The binder covers a largely nonpolar surface of the DUF4180 domain-containing protein from Devosia ginsengisoli, made up of an N-terminal strand, the loop beyond it and a neighbouring helical face, with charged side chains around the rim. All structures here are computed, and so is every verdict on whether a substitution strengthens, weakens or maintains binding.

Target sequence: MIVVPVSRLAPGFLDLSTRIAGEVFQKMEQYSRRLVIQGDIAVEVAASKALHDFVYETNRRGHHLFVPDHESLIARLG

Starting binder, a 71-residue minibinder: DWAAFVESLIELFKKHNKNVDEKKLKKLKNKAKKAAKAGDEKKLMHLAKKVAAYILTGSYDDKNLDDVYIV

Predicted complex (target, then binder):
């Protein structure tokens, strides 16, 4: 499981029109690896319906995770 | 298979980056092949972390990976 802070993300990563996030998640899943994006993306989610839905579905499936902070990540892991 | 994973990530990075440093990417591929032959899983995990960070950040800056970690 790889944990990446939101502050490290390239500006285009959260822009779903680039398809970067979808392809990264798919490749990681193909090799049974989990990616966690840790940090506050409320502004980005509010600005993009597509991103909001992507984050919601990602967390609902539960293989990759978007979490607001480290404490939330620990809570999700149990 | 960590080596196949690292190579797949490198190809994905090339696909999404306009200014690819082929010399750096070739070095990363060679390091992954060498680590795989040696059975060095720790080095393969480190290389995978590095390449994933490159894709996510859009940058070759590997000096500041302290807040990117594997669990």
């Amino acid at each position: 499981m790889i944990v990446v802070p939101v502050s490290r993300l390239a500006p285009g990563f959260l822009d779903l029109s680039t398809r970067i996030a979808g392809e990264v998640f798919q490749k990681m899943e193909q090799y049974s690896r989990r990616l966690v994006i840790q940090g506050d993306i409320a502004v980005e989610v509010a600005a993009s319906k597509a991103l909001h839905d992507f984050v919601y579905e990602t967390n609902r499936r539960g293989h990759h995770l978007f979490v607001p902070d480290h404490e939330s990540l620990i809570a999700r892991l149990g | 298979d960590w080596a196949a994973f690292v190579e797949s990530l490198i190809e994905l990075f090339k696909k999404h980056n306009k200014n690819v440093d082929e010399k750096k990417l070739k070095k990363l591929k060679n390091k992954a092949k060498k680590a795989a032959k040696a059975g060095d899983e720790k080095k393969l995990m480190h290389l995978a972390k590095k390449v994933a960070a490159y894709i996510l950040t859009g940058s070759y800056d590997d000096k500041n990976l302290d807040d990117v970690y594997i669990v």

The binder's first helix lies along the target's Ile20 to Arg33, and its third helix sets Leu56 among the target's Val4, Leu9, Phe13 and Leu35. A binder loop then passes the target's Arg8, and a terminal strand pairs with the target's Met1 and Val3. Each mutant is made from, and compared with, the best design so far, called the template.

The first mutant, His16Leu in the first helix, leaves the modelled interaction about as strong as before. Histidine rests against the target's Ile20 and hydrogen-bonds to its Glu23, whereas leucine makes nonpolar contact with both. Packing may compensate for the lost bond, but the template stays.

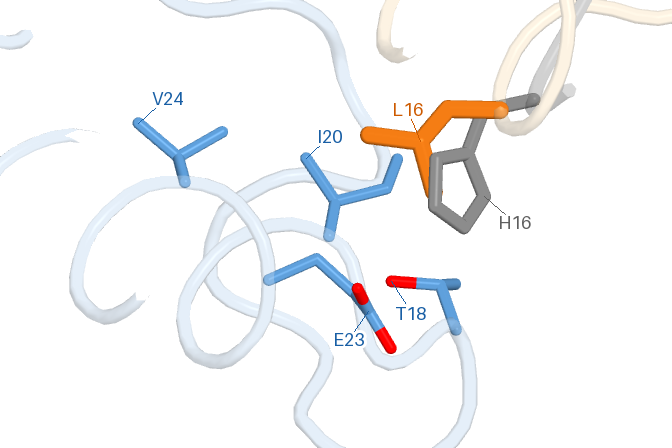
His16Leu beside the target's Thr18, Ile20, Glu23 and Val24, with the old side chain gray, the new one orange and target residues blue. Dashes in these pictures mark polar contacts in a single prediction; a bond that most other predictions lack is treated as absent in the text.

Ile55Val in the third helix and Leu65Phe in the loop together make no appreciable difference to the prediction. Isoleucine only grazes the target's Ile20 and Val24, and the shorter valine grazes Val24 alone. Phenylalanine lies more fully against the target's Arg8 than leucine does, without evident benefit.

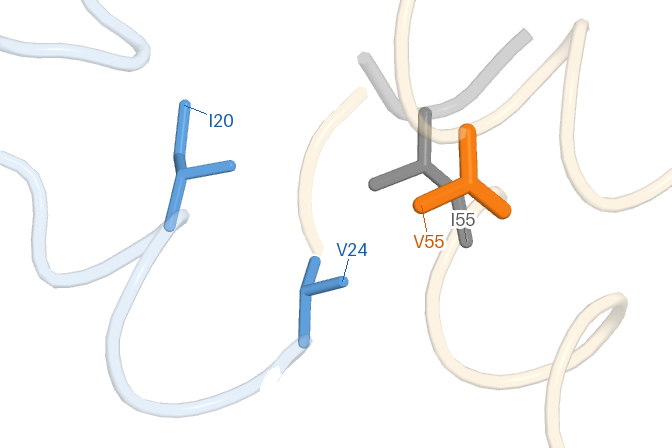
Ile55Val with the target's Ile20 and Val24.

With Ala52Leu, also in the third helix, the modelled interaction gets stronger. Alanine scarcely reaches the target's Ile2, while leucine packs against it, probably filling a nonpolar space that a methyl group leaves open. Although the binder's Leu56 loses contact with the target's Leu35, this mutant becomes the template.

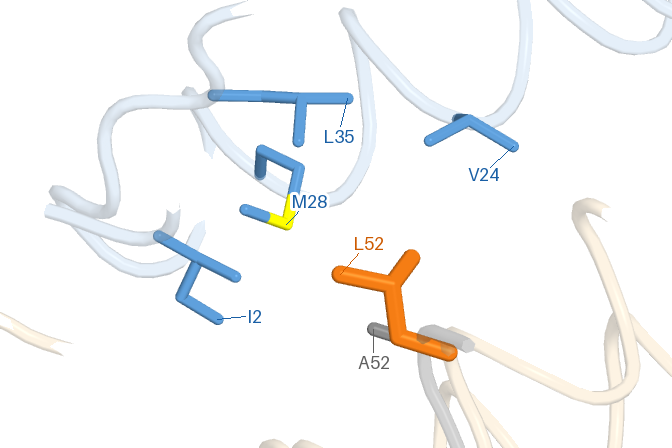
Ala52Leu among the target's Ile2, Val24, Met28 and Leu35.

Combining Phe5Met, Tyr69Leu and Val71Glu yields much the same predicted binding. In the first helix, methionine keeps phenylalanine's contacts with the target's Met28, Tyr31 and Arg33. The terminal strand loses its backbone hydrogen bonds to the target's Val3 and Met1, and the binder's Asn64 loses its bond to the target's Arg8. New contacts may offset these losses, including those of the binder's Leu69 and Leu52 with the target's Ile2 and Met28, respectively.

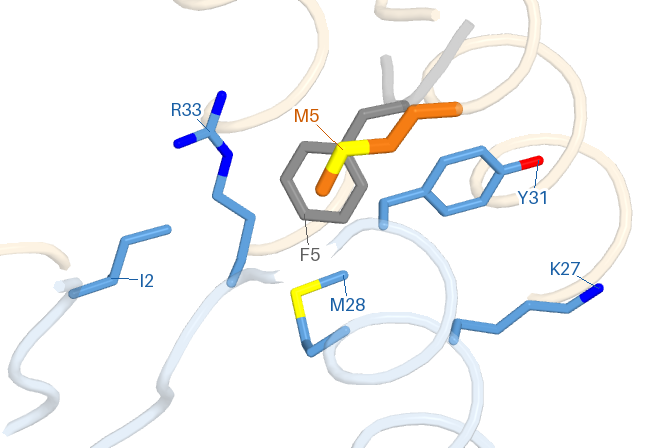
Phe5Met with the target's Ile2, Lys27, Met28, Tyr31 and Arg33.

The mutant carrying Ala4Arg and Leu65Met is also level with the template in the model. Arginine lies on the target's Tyr31 as alanine does, and methionine, like leucine, just brushes the target's Arg8. Neither side chain finds a new partner.

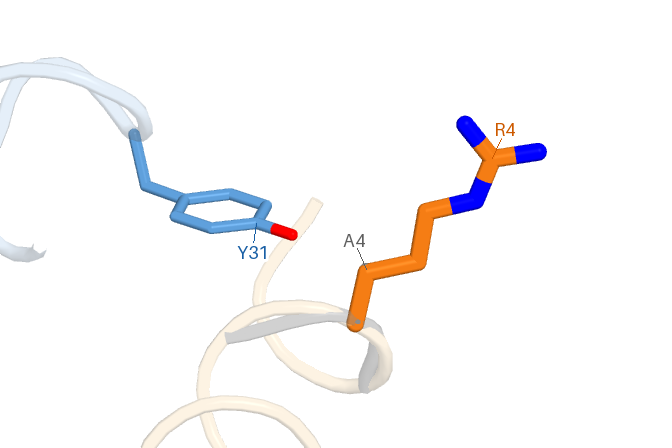
Ala4Arg against the target's Tyr31.

Lys31Glu, Thr57Ser and Tyr69Arg, made together, strengthen the modelled interaction. The binder's residue 31, in its second helix, has no lasting contact with the target in either form. Serine only skims the target's Arg8 and Ala10, where threonine packs on Arg8, and Arg69 keeps the backbone bond to the target's Val3 but not tyrosine's packing. Meanwhile the binder's Phe5 reaches the target's Ile2, and its Val68 shifts from the target's Val4 to Arg8. These contacts do not clearly explain the gain or single out a substitution, and all three enter the template.

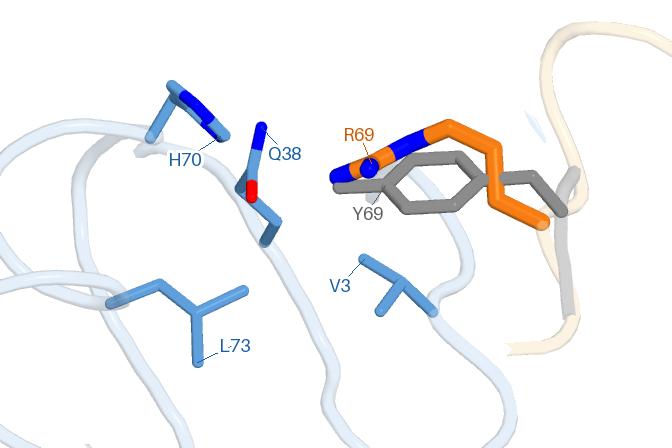
Tyr69Arg near the target's Val3, Gln38, His70 and Leu73.

Phe5Leu on its own has a neutral effect on computed binding. Leucine still covers the target's Met28, Tyr31 and Arg33, and the contact with the target's Ile2 passes to the binder's Trp2. An aromatic ring thus appears dispensable at position 5, though the template retains it.

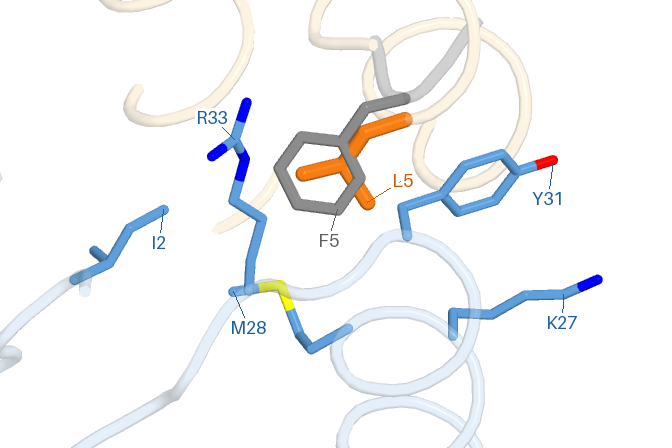
Phe5Leu with the target's Ile2, Lys27, Met28, Tyr31 and Arg33.

After Ala4Leu and Arg69Lys, the modelled interaction is essentially unchanged. Leucine takes alanine's place on the target's Tyr31, again suggesting that bulk adds little there. Lysine preserves both the positive charge and the main-chain bond to the target's Val3.

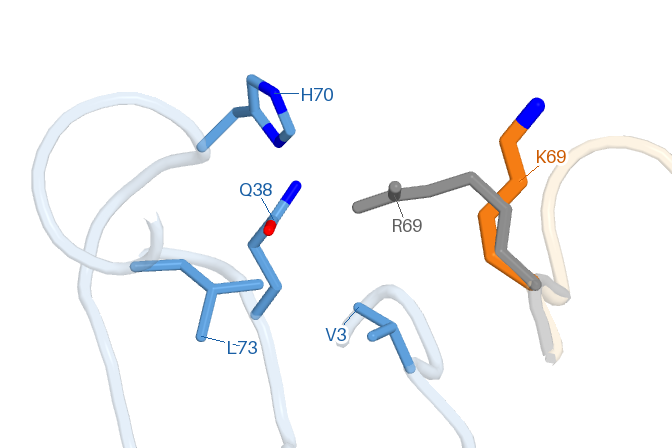
Arg69Lys near the target's Val3, Gln38, His70 and Leu73.

Ile55Val, now made alone, gives a stronger modelled interaction. Valine again loses the glancing contact with the target's Ile20 and hardly meets its Val24, but the binder's neighbouring Leu56 now packs against Val24. Removing one carbon may let the helix settle more closely. The earlier neutral result came with Leu65Phe and a different template, either of which could account for the difference. Val55 is carried forward.

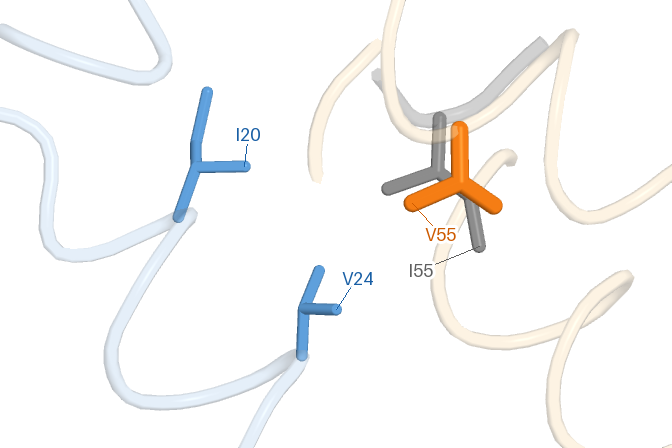
Ile55Val beside the target's Ile20 and Val24.

Predicted binding holds steady with Leu56Met and Lys63Glu. Methionine occupies the same hollow formed by the target's Val4, Leu9 and Phe13, keeps the backbone bond to its Ala10, and exchanges its Val24 for Ile37. The binder's residue 63 bonds to the target's Arg8 through its backbone, which may be why reversing its charge matters little. The template is unaltered.

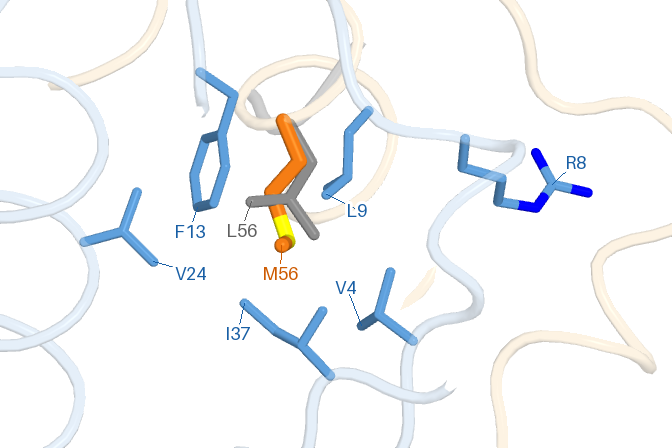
Leu56Met among the target's Val4, Arg8, Leu9, Phe13, Val24 and Ile37.

Pairing Phe5Leu with Arg69Glu neither strengthens nor weakens the modelled interaction. Leucine again cedes the target's Ile2 to the binder's Trp2, and glutamate maintains the backbone bond to the target's Val3. A positive charge therefore seems unnecessary at position 69.

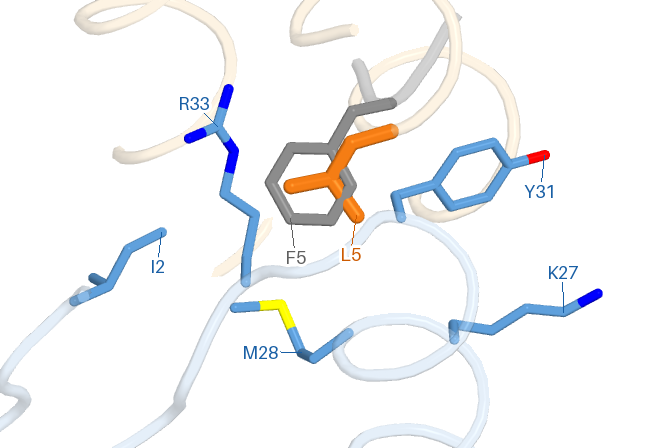
Phe5Leu alongside the target's Ile2, Lys27, Met28, Tyr31 and Arg33.

With Trp2Tyr and Arg69Ile, the modelled interaction gets weaker, and the mutant is set aside. Tyrosine lies against the target's Arg33 as tryptophan does, and isoleucine keeps the backbone bond to its Val3. The contacts offer no explanation, and either substitution could be responsible.

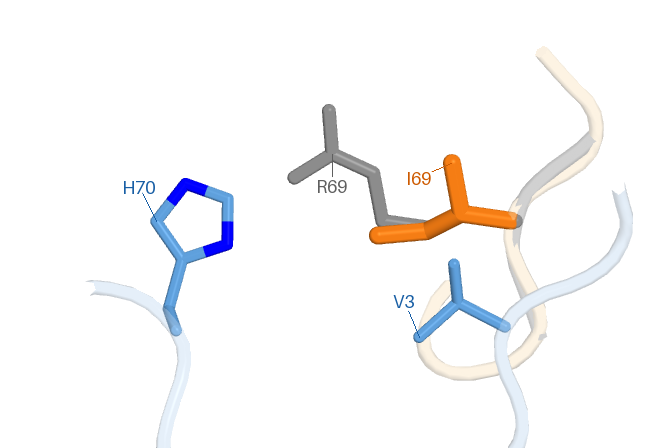
Arg69Ile near the target's Val3 and His70.

Asp67Tyr, in the loop, makes the modelled interaction much weaker. Both side chains pack against the target's Pro5 and Arg8, but only aspartate can form the salt bridge to Arg8. The binder's Lys63 and Val68 also lose their contacts with this arginine, suggesting that the charge pair organizes the surrounding loop.

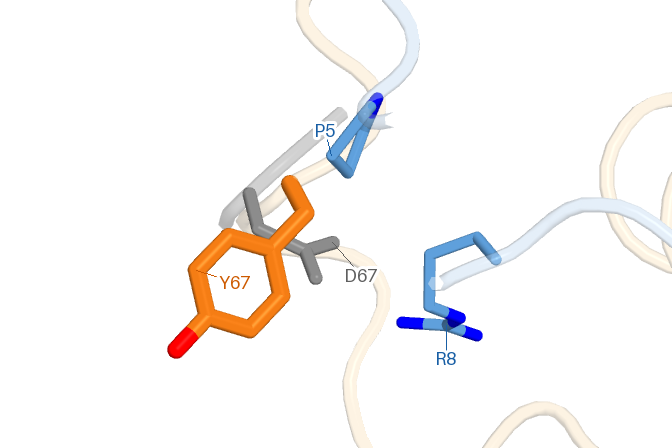
Asp67Tyr with the target's Pro5 and Arg8.

Leu65Gln also lowers predicted binding, though less severely. Glutamine has as little contact with the target's Arg8 as leucine, yet the backbone bond from the binder's Lys63 to Arg8 disappears. Since phenylalanine and methionine are tolerated here in earlier mutants, a nonpolar side chain may help the loop hold its shape.

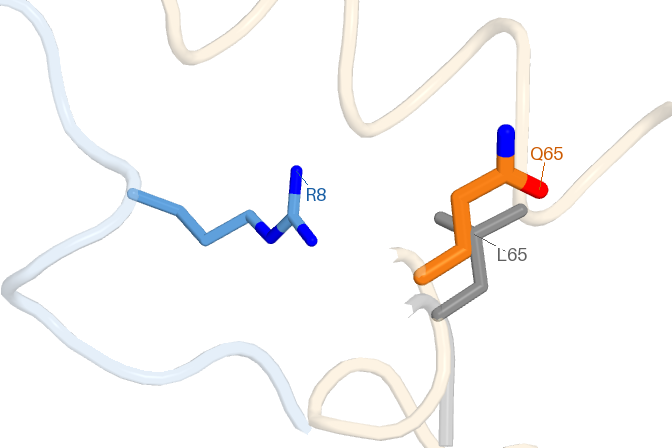
Leu65Gln next to the target's Arg8.

A large drop in modelled binding follows Leu65Phe with Asp67Thr. Phenylalanine merely brushes the target's Arg8. Threonine hydrogen-bonds to that arginine but gives up the salt bridge and the contact with the target's Pro5, and the binder's Lys63 and Val68 again disengage. The resemblance to Asp67Tyr makes loss of the aspartate the likelier cause, and the template keeps it.

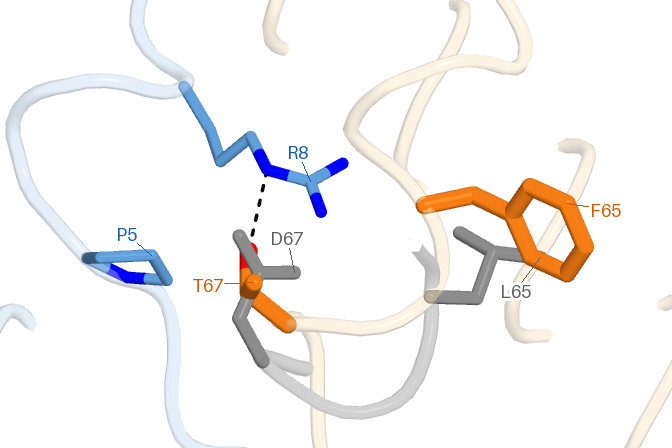
Asp67Thr and Leu65Phe with the target's Pro5 and Arg8.

Trp2Leu together with Phe5Leu makes the modelled interaction stronger, and both join the template. Leu2 keeps the contact with the target's Arg33, while Leu5 keeps the target's Met28, Tyr31 and Arg33 but leaves Ile2. The binder's Met45 now reaches that isoleucine, its Leu52 meets the target's Leu35, and its Ser8 trades packing on the target's Tyr31 for a hydrogen bond. Smaller side chains may let the third helix approach more closely. Because Phe5Leu is neutral on an earlier template, the gain probably needs Trp2Leu, alone or in combination.

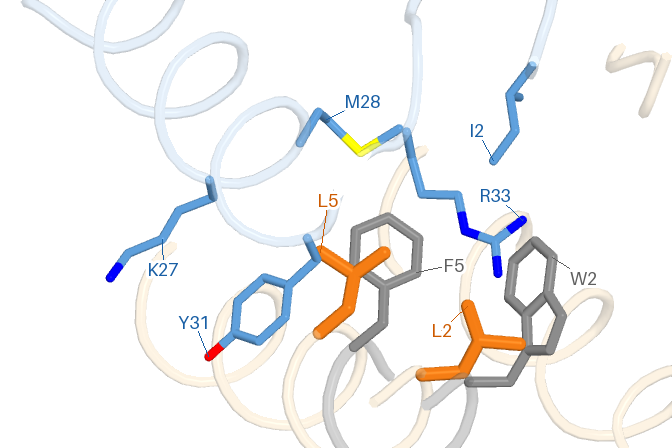
Phe5Leu and Trp2Leu with the target's Ile2, Lys27, Met28, Tyr31 and Arg33.

For Asn64Val, in the loop, the modelled interaction is far weaker. Asparagine's backbone hydrogen bond to the target's Arg8 gives way to simple packing. Farther off, the binder's Ser8, Leu52 and Leu56 lose contacts with the target's Tyr31, Leu35 and Val24, respectively. Valine's branched side chain may disfavor a turn that asparagine accommodates, shifting the whole binder.

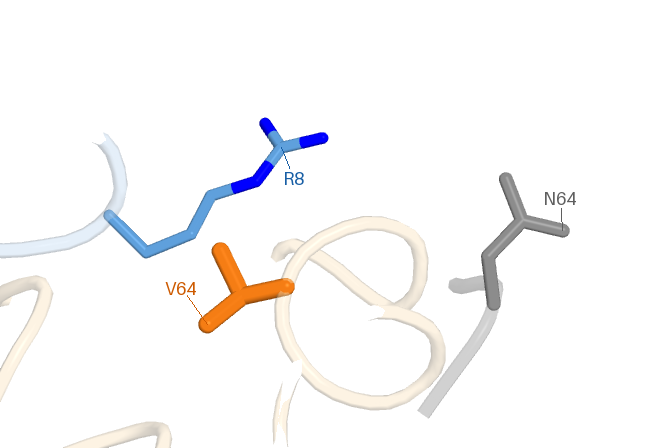
Asn64Val at the target's Arg8, with the old binder superimposed on the new pose.

The best design overall is therefore the template carrying Trp2Leu, Phe5Leu, Lys31Glu, Ala52Leu, Ile55Val, Thr57Ser and Tyr69Arg. Its modelled interaction is far stronger than that of the starting binder, and its interface is predicted with confidence.

Final sequence: DLAALVESLIELFKKHNKNVDEKKLKKLKNEAKKAAKAGDEKKLMHLAKKVLAYVLSGSYDDKNLDDVRIV

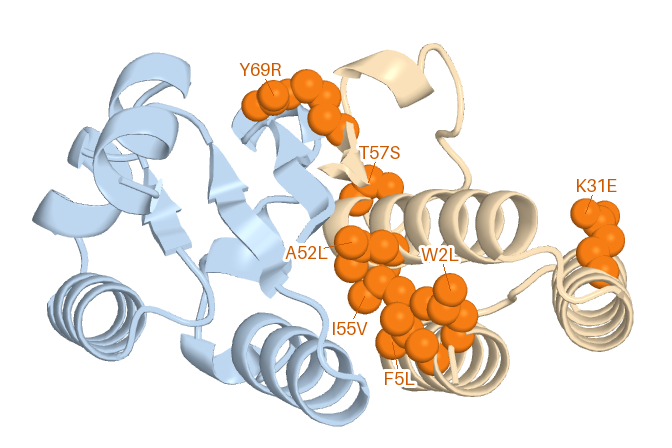
The final complex, with the target pale blue, the binder pale orange and side chains that differ from the start shown as orange spheres.

Against this target, the predictions favor a loop that encloses the target's Arg8, with salt bridges from the binder's Asp61 and Asp67 and backbone bonds from its residues 61, 63 and 64. They also favor well-fitted aliphatic side chains on the binder's helices: leucine at 52 against the target's Ile2, Met28 and Leu35, leucine or methionine at 56 in the hollow by the target's Phe13, the smaller valine at 55, and leucines at 2 and 5 near the target's Arg33. The binder's terminal strand pairs with the target's Met1 and Val3 through its backbone and accepts either charge at 69. Extra bulk at binder position 4 brings no predicted benefit. The changes to avoid, according to the models, are chiefly in the binder's loop: an uncharged residue at 67, valine in place of Asn64, and a polar residue such as glutamine at 65.